Nanobody variants against replication factor A protein 3

The target is replication factor A protein 3 from Pezizomycotina, the small subunit of the complex that coats single-stranded DNA. Its sequence, which may cover just one domain, is: MSEATPRILASHLEQFSHRSVRIVGRVRQLRGETGTIDAGGQITCHLTRDTHWQLNHAFEIIGKVQQDLSVKVLASTDMGPEGNIDFSAVEAVVEATHRHHEIFYEKEQ

The binder is a nanobody (VHH) with this starting sequence: QLQLVESGGGLVQAGGSMRLSCAASRNTGGSLVGWHRQAPGKQRELVAKILGDDTDYADSVKGRFTISRDNTKNTVYLQMNSLKVEDTAVYYCAAFDGDTLKTYWGQGTQVTVSS

Folding the sequences together gives this model.
């Protein structure tokens, strides 16, 4: 996936309304065609019949941020039990990427 | 695959100084890089970490150790001052890669502080 599908946290949802994003998080709730993933905060996701989430697993999803800041899941990848991923490191790096996006360009100035 | 190589360890007298280097096989400027240490019979512990310009330290080393980064050399440093015998450990560099979501570890470098 290219830079056109940036990885985000819950805190970034408003900035990315109507855009496709990547989210790495922990599945916390499944109810019908709706689920919740924790990625630095709780994100409501709309699933399809082909979406096979597992509670308390780490997932990377590709989804489109809706106007109400829920995420329509377009694809997902099960990364195994949540302990397989260092979520504090994920959150730190994703947050820094959004704060420091300009720094990569500024190193060449 | 990100490769990390630590260097700079050795024997140093208590009160002395030493600088460790962690050379990476590619740029880690967007990665969370940390120094960890493991003393005999103890669990590995985080000593210092750096992400961009943000640094953080374990309480046991605050004011004595400084982590820094030179992105032109793909190298992260740990400057260790006022060394104590209890700082004796194998020091490991670790980098969390935001693209692969994996943590990569170096092989470690021994630091021995003699009284």
């Amino acid at each position: 996936m290219s830079e056109a599908t940036p990885r985000i946290l819950a805190s970034h949802l408003e900035q990315f309304s109507h855009r496709s994003v990547r989210i790495v998080g922990r599945v916390r709730q499944l109810r019908g065609e709706t689920g919740t993933i924790d990625a630095g905060g709780q994100i409501t996701c709309h699933l399809t019949r082909d979406t096979h989430w597992q509670l308390n697993h780490a997932f990377e999803i590709i989804g489109k941020v809706q106007q109400d800041l829920s995420v329509k899941v377009l694809a997902s990848t099960d990364m195994g039990p949540e302990g397989n991923i260092d979520f504090s490191a994920v959150e730190a790096v994703v947050e820094a990427t959004h704060r420091h996006h300009e720094i990569f360009y500024e190193k060449e100035q | 695959q990100l490769q990390l190589v630590e260097s700079g360890g050795g024997l140093v007298q208590a009160g002395g100084s030493m600088r460790l280097s962690c050379a990476a096989s590619r740029n880690t400027g967007g990665s969370l890089v940390g120094w960890h240490r493991q003393a005999p019979g103890k669990q590995r512990e985080l000593v210092a970490k750096i992400l961009g310009d943000d640094t953080d330290y374990a309480d046991s080393v605050k004011g004595r150790f400084t982590i820094s980064r030179d992105n032109t050399k793909n190298t992260v440093y740990l400057q260790m001052n006022s060394l104590k015998v209890e700082d004796t450990a194998v020091y490991y560099c670790a980098a969390f890669d935001g693209d692969t979501l994996k943590t990569y570890w170096g092989q470690g470098t021994q630091v021995t502080v003699s009284s």

The site centers on a target helix bearing A89, V90, A92, V93, A96 and R99, with strand residues V24 and M79 and loop residue R7 nearby. Both chains are numbered sequentially, without an antibody numbering scheme. All structures and effects on binding described here are computed, and none has been tested by experiment.

At the start, binder L32 in CDR1, L51 in CDR2 and F96 in CDR3 lie against the helix, and binder D54 forms a salt bridge with target R99. Also in CDR3, the G98 backbone hydrogen-bonds to target R7, while L101 rests on target R7, V24 and M79. Each round modifies the running best and is compared with it.

Round 1 makes the substitution T103Y in CDR3, and modeled binding moves upward from the starting design. The threonine has no lasting contact with the target, whereas the tyrosine lies against target loop residue D86 and hydrogen-bonds to it. Its longer reach probably brings a hydroxyl to an acidic group that threonine cannot engage well. Although binder L101 loses contact with target M79, T103Y is carried forward.

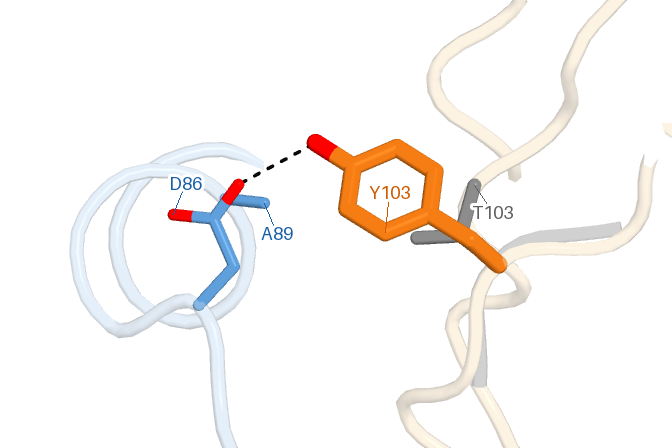
T103Y beside target D86 and A89, with the old side chain in gray, the new one in orange and target residues in blue. Throughout, dashed lines are the polar contacts of just the one model drawn; a bond that most other predictions lack is treated as absent in the text.

Round 2 tries G30W/G98W, and predicted affinity turns out lower. In CDR1, position 30 trades a glancing contact with target V93 for one with target I103. Binder W98 keeps the backbone bond to target R7 and spreads over target R7, V93, V94, T97 and F104. The binder shifts, however, and its Y103 loses the hydrogen bond to target D86, though its L101 regains target M79. Accommodating two bulky rings may cost more than the added packing returns.

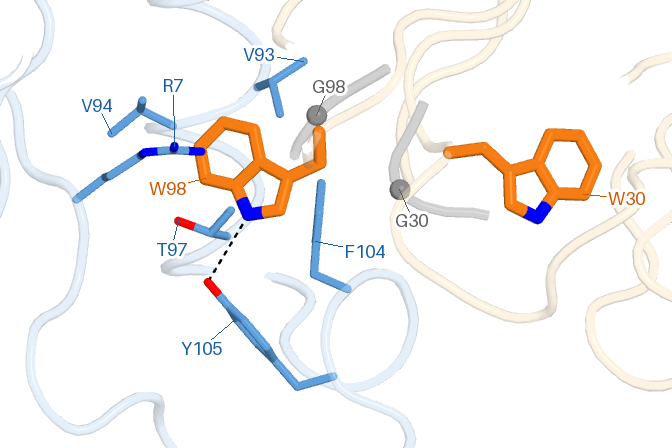
G30W/G98W with target R7, V93, V94, T97, F104 and Y105.

Round 3 introduces F96M in CDR3, and the computed consequence for complex formation is a large loss. The phenylalanine covers target A89, V90 and V93, a nonpolar patch on the helix. The methionine variant cannot be placed reliably, so its contacts are unknown. A flexible chain is probably a poor replacement for a flat, rigid ring on these small side chains.

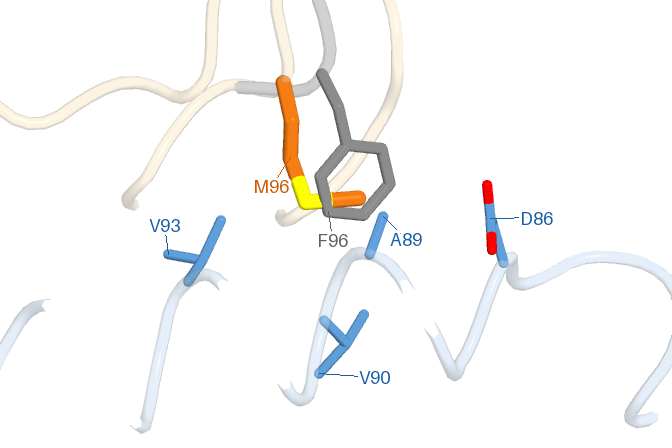
F96M with target D86, A89, V90 and V93.

In the N27E/D99Q variant of round 4, recognition of the target is expected to stay about the same. Binder position 27 has no regular partner as either asparagine or glutamate. Binder D99 only grazes target R7, and Q99 makes a backbone hydrogen bond to it, with no evident net benefit. Neither substitution is kept.

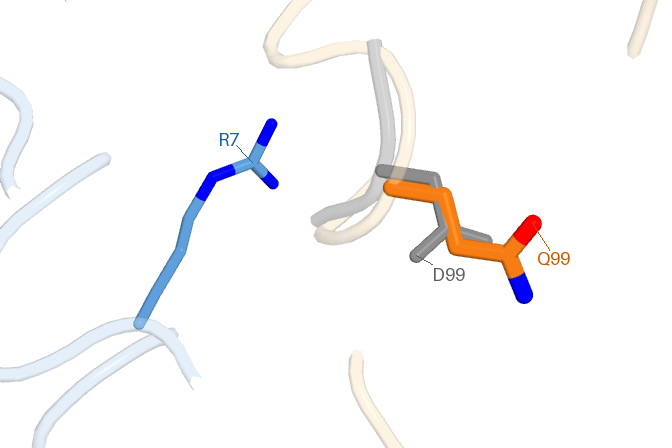
D99Q next to target R7.

After G98E/Y103L in round 5, modeled binding falls far below the running best. The original residues provide the backbone bond to target R7 and the contacts with target D86, and the variant gives no trustworthy arrangement to compare with them. Leucine cannot make the tyrosine's side-chain hydrogen bond, which may contribute, but its effect cannot be separated from the glutamate's.

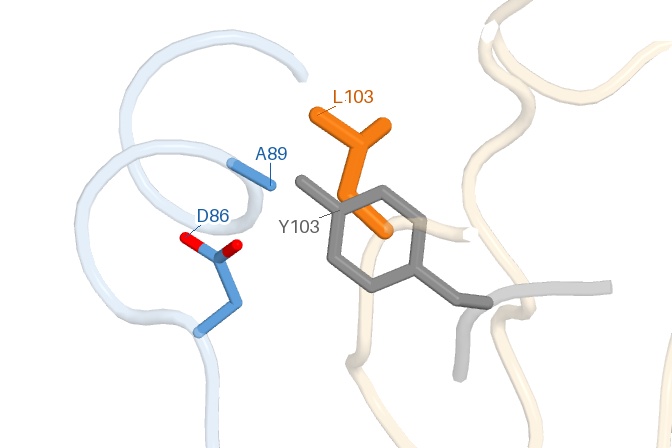
Y103L near target D86 and A89.

Round 6 combines G30L/Y103K, and predicted affinity comes out much lower. Binder L30 reaches target H100, where the glycine only brushed target V93, but binder K103 makes no consistent contact. The nanobody also moves, and its D54 loses the salt bridge to target R99. A positive charge might seem suited to target D86, yet here it does not appear to replace the tyrosine's ring and hydroxyl.

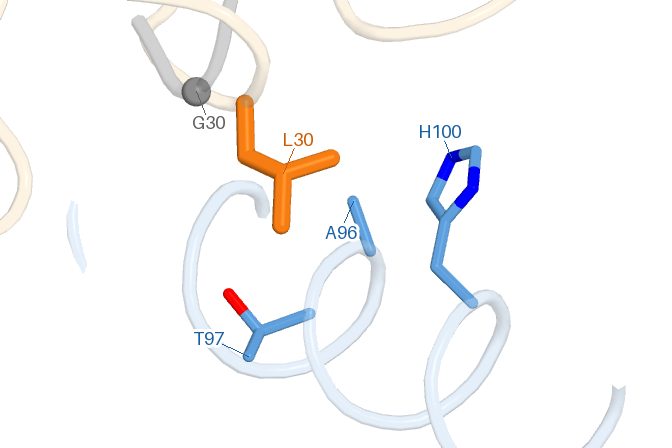
G30L with target A96, T97 and H100.

Round 7 makes G52I/Y103T, with a predicted loss in complex formation. In CDR2, I52 meets target A96, H100, I103 and F104, where the glycine had no stable contact. Back as threonine, binder position 103 only skims target D86. The binder repositions, and its L101 exchanges target R7 for M79. Giving up the tyrosine plausibly outweighs whatever the isoleucine adds, in line with round 1.

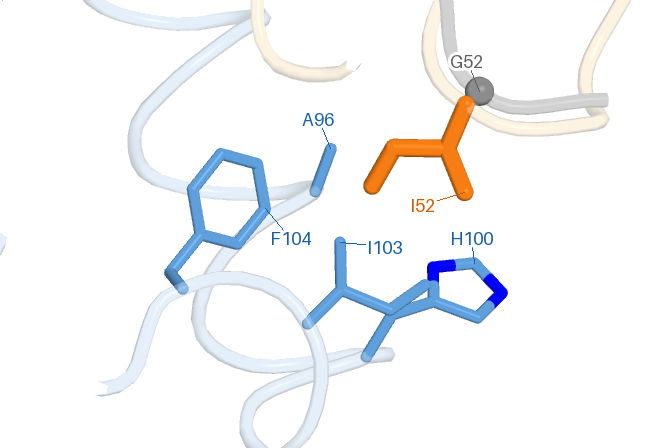
G52I with target A96, H100, I103 and F104.

With F96Y in round 8, modeled recognition of the target is far poorer. The substitution adds just a hydroxyl to the ring that covers target A89, V90 and V93, yet no dependable complex emerges. One likely reason is that this nonpolar patch offers the hydroxyl neither a comfortable fit nor a hydrogen-bond partner. The binder keeps F96.

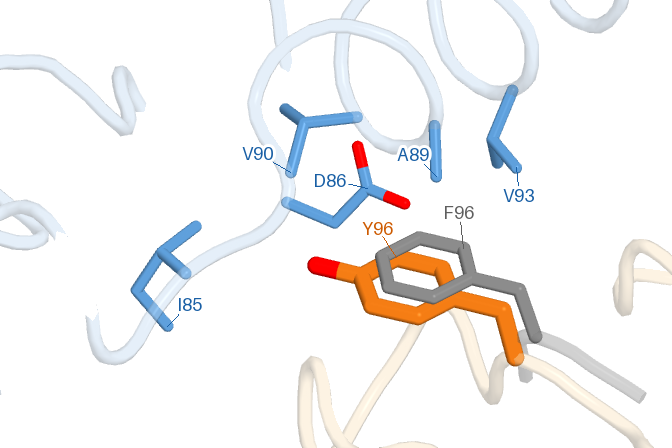
F96Y among target I85, D86, A89, V90 and V93.

Round 9 tests G30H, and computed binding moves neither clearly up nor down. The glycine brushes target V93, and the histidine brushes target V93 and T97 without settling on either. There seems to be room for a side chain here, but such light contact adds little. The running best still carries only T103Y.

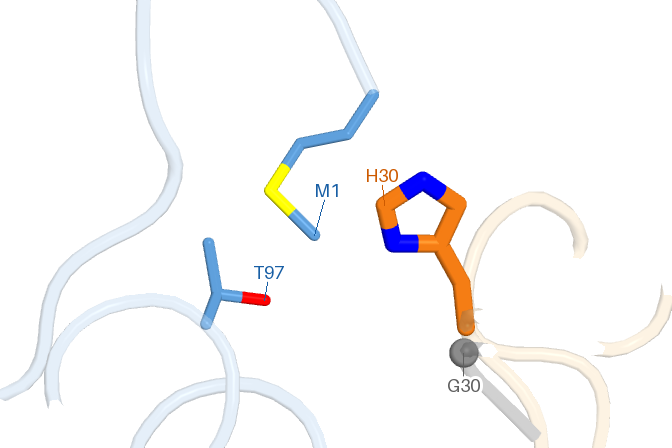
G30H with target M1 and T97.

Following G52V/G98D in round 10, predicted affinity turns out higher. Binder V52 rests against target H100, giving CDR2 a contact that the glycine lacked. Binder D98 retains the backbone bond to target R7 and adds packing on target V93, while the nanobody settles into a different position. Modest side chains may fill space left by the two glycines, though neither can be credited alone, and the aspartate shows no salt bridge to target R7. Both substitutions join the running best.

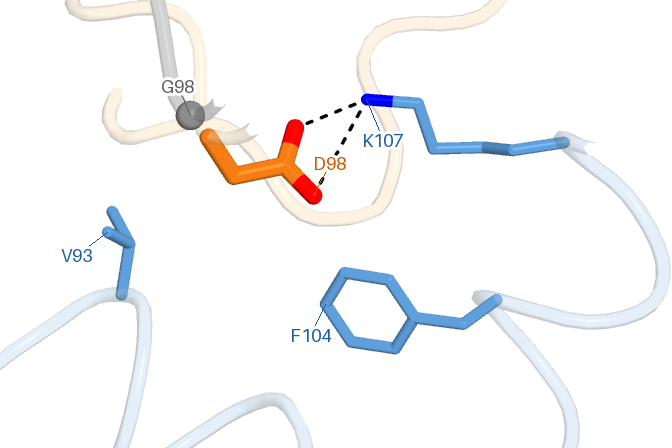
G98D with target V93, F104 and K107.

Round 11 applies G30L by itself, and the expected result for complex formation is a loss. The glycine's light touch on target V93 disappears, and the leucine finds no steady partner. Binder S31 gains contact with target V93, binder V52 with target A96, and binder D54 hydrogen-bonds to target H100. Meanwhile CDR3 loosens: D98 leaves target V93, and D99 and L101 lose their respective backbone bond and packing with target R7. The exchange appears unfavorable, and the glycine stays.

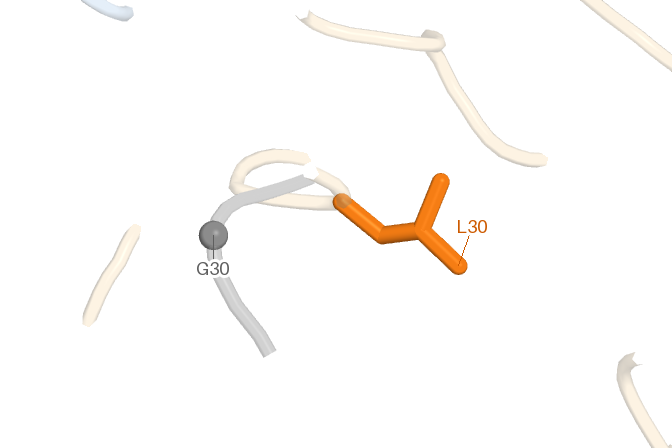
G30L, with the previous binder superimposed on the variant's position.

In round 12, the D98M/Y103V variant is predicted to recognize the target far less well. It replaces the residues that engage target R7, V93 and D86, and its placement is too uncertain to read new contacts. Valine lacks both the reach and the hydroxyl of tyrosine, a plausible cause, although the methionine may share responsibility.

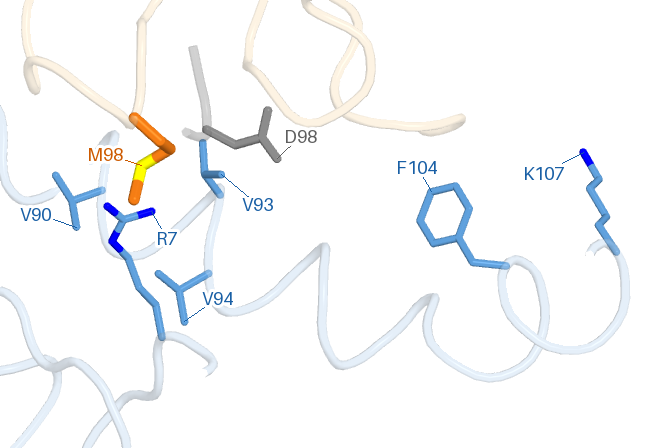
D98M with target R7, V90, V93, V94, F104 and K107.

Round 13 brings L51I/L101P, and modeled binding moves sharply downward. In the running best, L51 lies on target A92, V93 and A96, and L101 on target R7, V24 and V90. No reliable complex is obtained for the variant. Proline shortens the side chain and constrains the CDR3 backbone, while isoleucine moves a branch closer to the backbone, so either could disturb the fit.

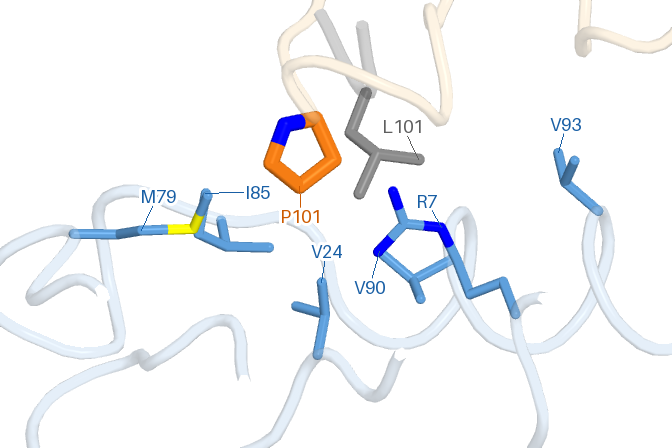
L101P with target R7, V24, M79, I85, V90 and V93.

Round 14 tries F96W/D98Q, and computed affinity ends up lower. Binder W96 covers the same target A89, V90 and V93 as the phenylalanine, and Q98 preserves the aspartate's contacts with target R7 and V93, so these contacts do not explain the result. Elsewhere, binder L101 slides from target R7 and V90 to M79 and I85, binder D99 loses its bond to target R7, and binder L32 picks up target A89. The larger side chains may be displacing the rest of CDR3.

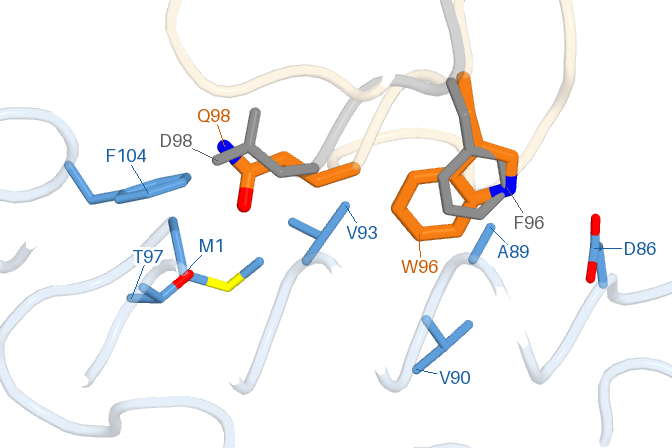
F96W/D98Q with target residues including A89, V90, V93, T97 and F104.

Round 15 introduces G29Q/L101K, and the predicted effect on complex formation is a large loss. Binder G29 has no persistent contact to give up, whereas L101 sits against target R7, V24 and V90. The variant has no credible placement. Putting lysine beside an arginine and two valines is probably costly, but the glutamine is not tested separately.

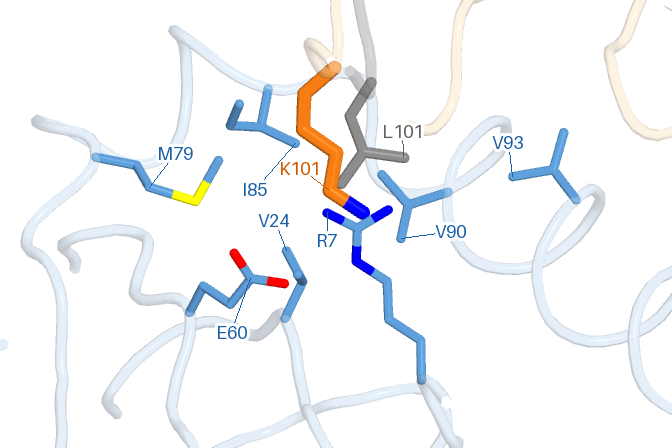
L101K, superimposed on the earlier design's position, with target R7, V24, E60, M79, I85, V90 and V93.

For L51F/L101V in round 16, expected recognition of the target is much poorer. The leucines normally cover target A92, V93 and A96 on one side and target R7, V24 and V90 on the other, and where their replacements sit is unresolved. Both new residues are hydrophobic, which suggests that size or shape matters at one or both positions.

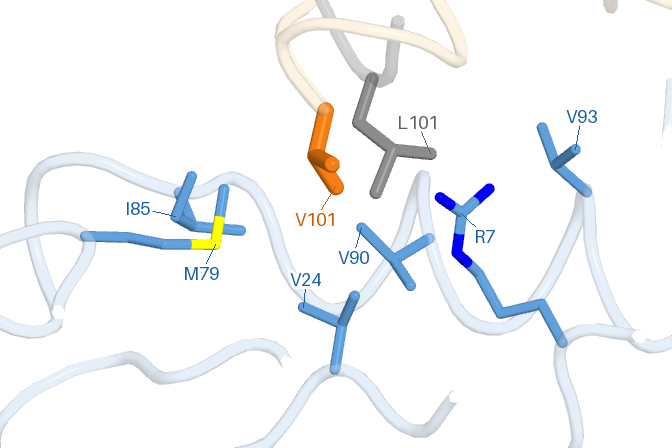
L101V with target R7, V24, M79, I85, V90 and V93.

With L51I/L101I in round 17, modeled binding drops steeply relative to the running best. Binder I51 still meets target A92, V93 and A96. Binder I101 keeps target R7 and V24 but exchanges target V90 for M79 and I85. These modest differences do not readily explain so large an effect, though branching next to the backbone may fit poorly. Both leucines are retained.

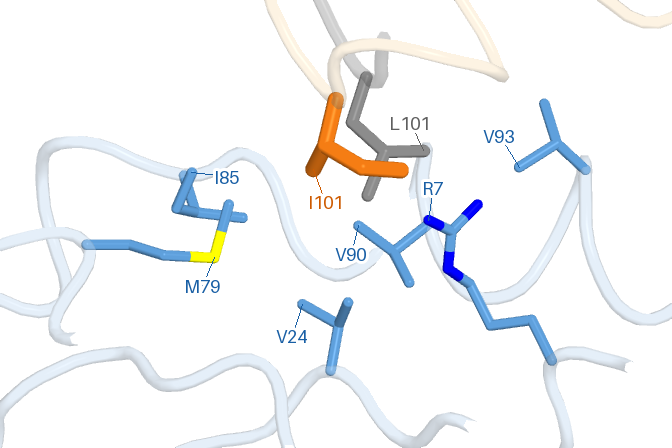
L101I with target R7, V24, M79, I85, V90 and V93.

Round 18 makes G29L/G30F, and predicted affinity turns out higher. Binder position 29, previously without a partner, now leans on target K107. Binder F30 replaces a faint contact with target V93 by packing across target A96, T97, H100, I103 and F104. The ring appears to suit this largely nonpolar surface, and leucine may suit the hydrocarbon stretch of the lysine. Their separate contributions are unknown, and both are kept.

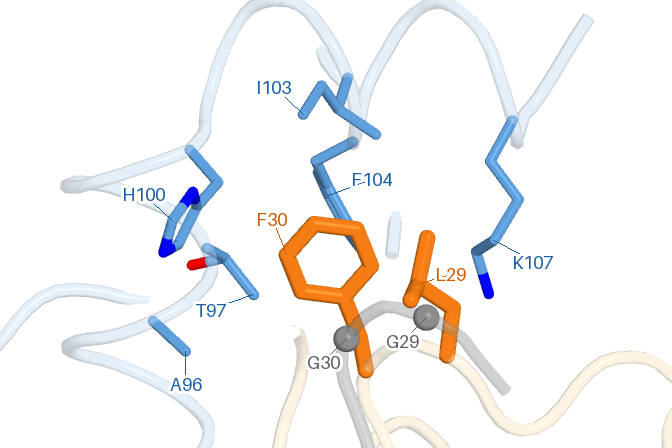
G29L/G30F with target A96, T97, H100, I103, F104 and K107.

The overall best design carries G29L/G30F/G52V/G98D/T103Y. It is predicted to bind far better than the start, and its interface is modeled with confidence. Its sequence is: QLQLVESGGGLVQAGGSMRLSCAASRNTLFSLVGWHRQAPGKQRELVAKILVDDTDYADSVKGRFTISRDNTKNTVYLQMNSLKVEDTAVYYCAAFDDDTLKYYWGQGTQVTVSS

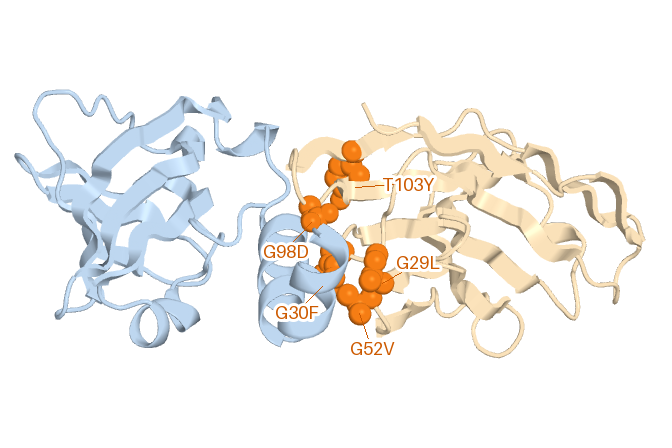
The whole final complex, with the target in pale blue, the binder in pale orange and side chains that differ from the start as orange spheres.

Against this target, the predictions favor closely fitted nonpolar side chains along the helix, supported by hydrogen bonds to target R7 and D86. The clearest evidence comes from single substitutions. Binder position 96 favors phenylalanine over target A89, V90 and V93, with methionine and tyrosine far behind. Binder position 103 favors tyrosine against target D86, and every variant that replaces it fares worse. Leucines at binder positions 51 and 101 also look worth preserving, although they are only ever changed within pairs of substitutions.

Around that core, the predictions favor two pairs in place of binder glycines: V52 with D98, contacting target H100, V93 and R7, and L29 with F30, covering the target surface from A96 to K107. Bulk alone seems insufficient at binder position 30, where histidine by itself is neutral and leucine by itself is unfavorable. The models argue against pairing tryptophans at binder positions 30 and 98, against exchanging the core leucines even for similar residues, and against adding contacts at the expense of the hold that CDR3 has on target R7 and D86.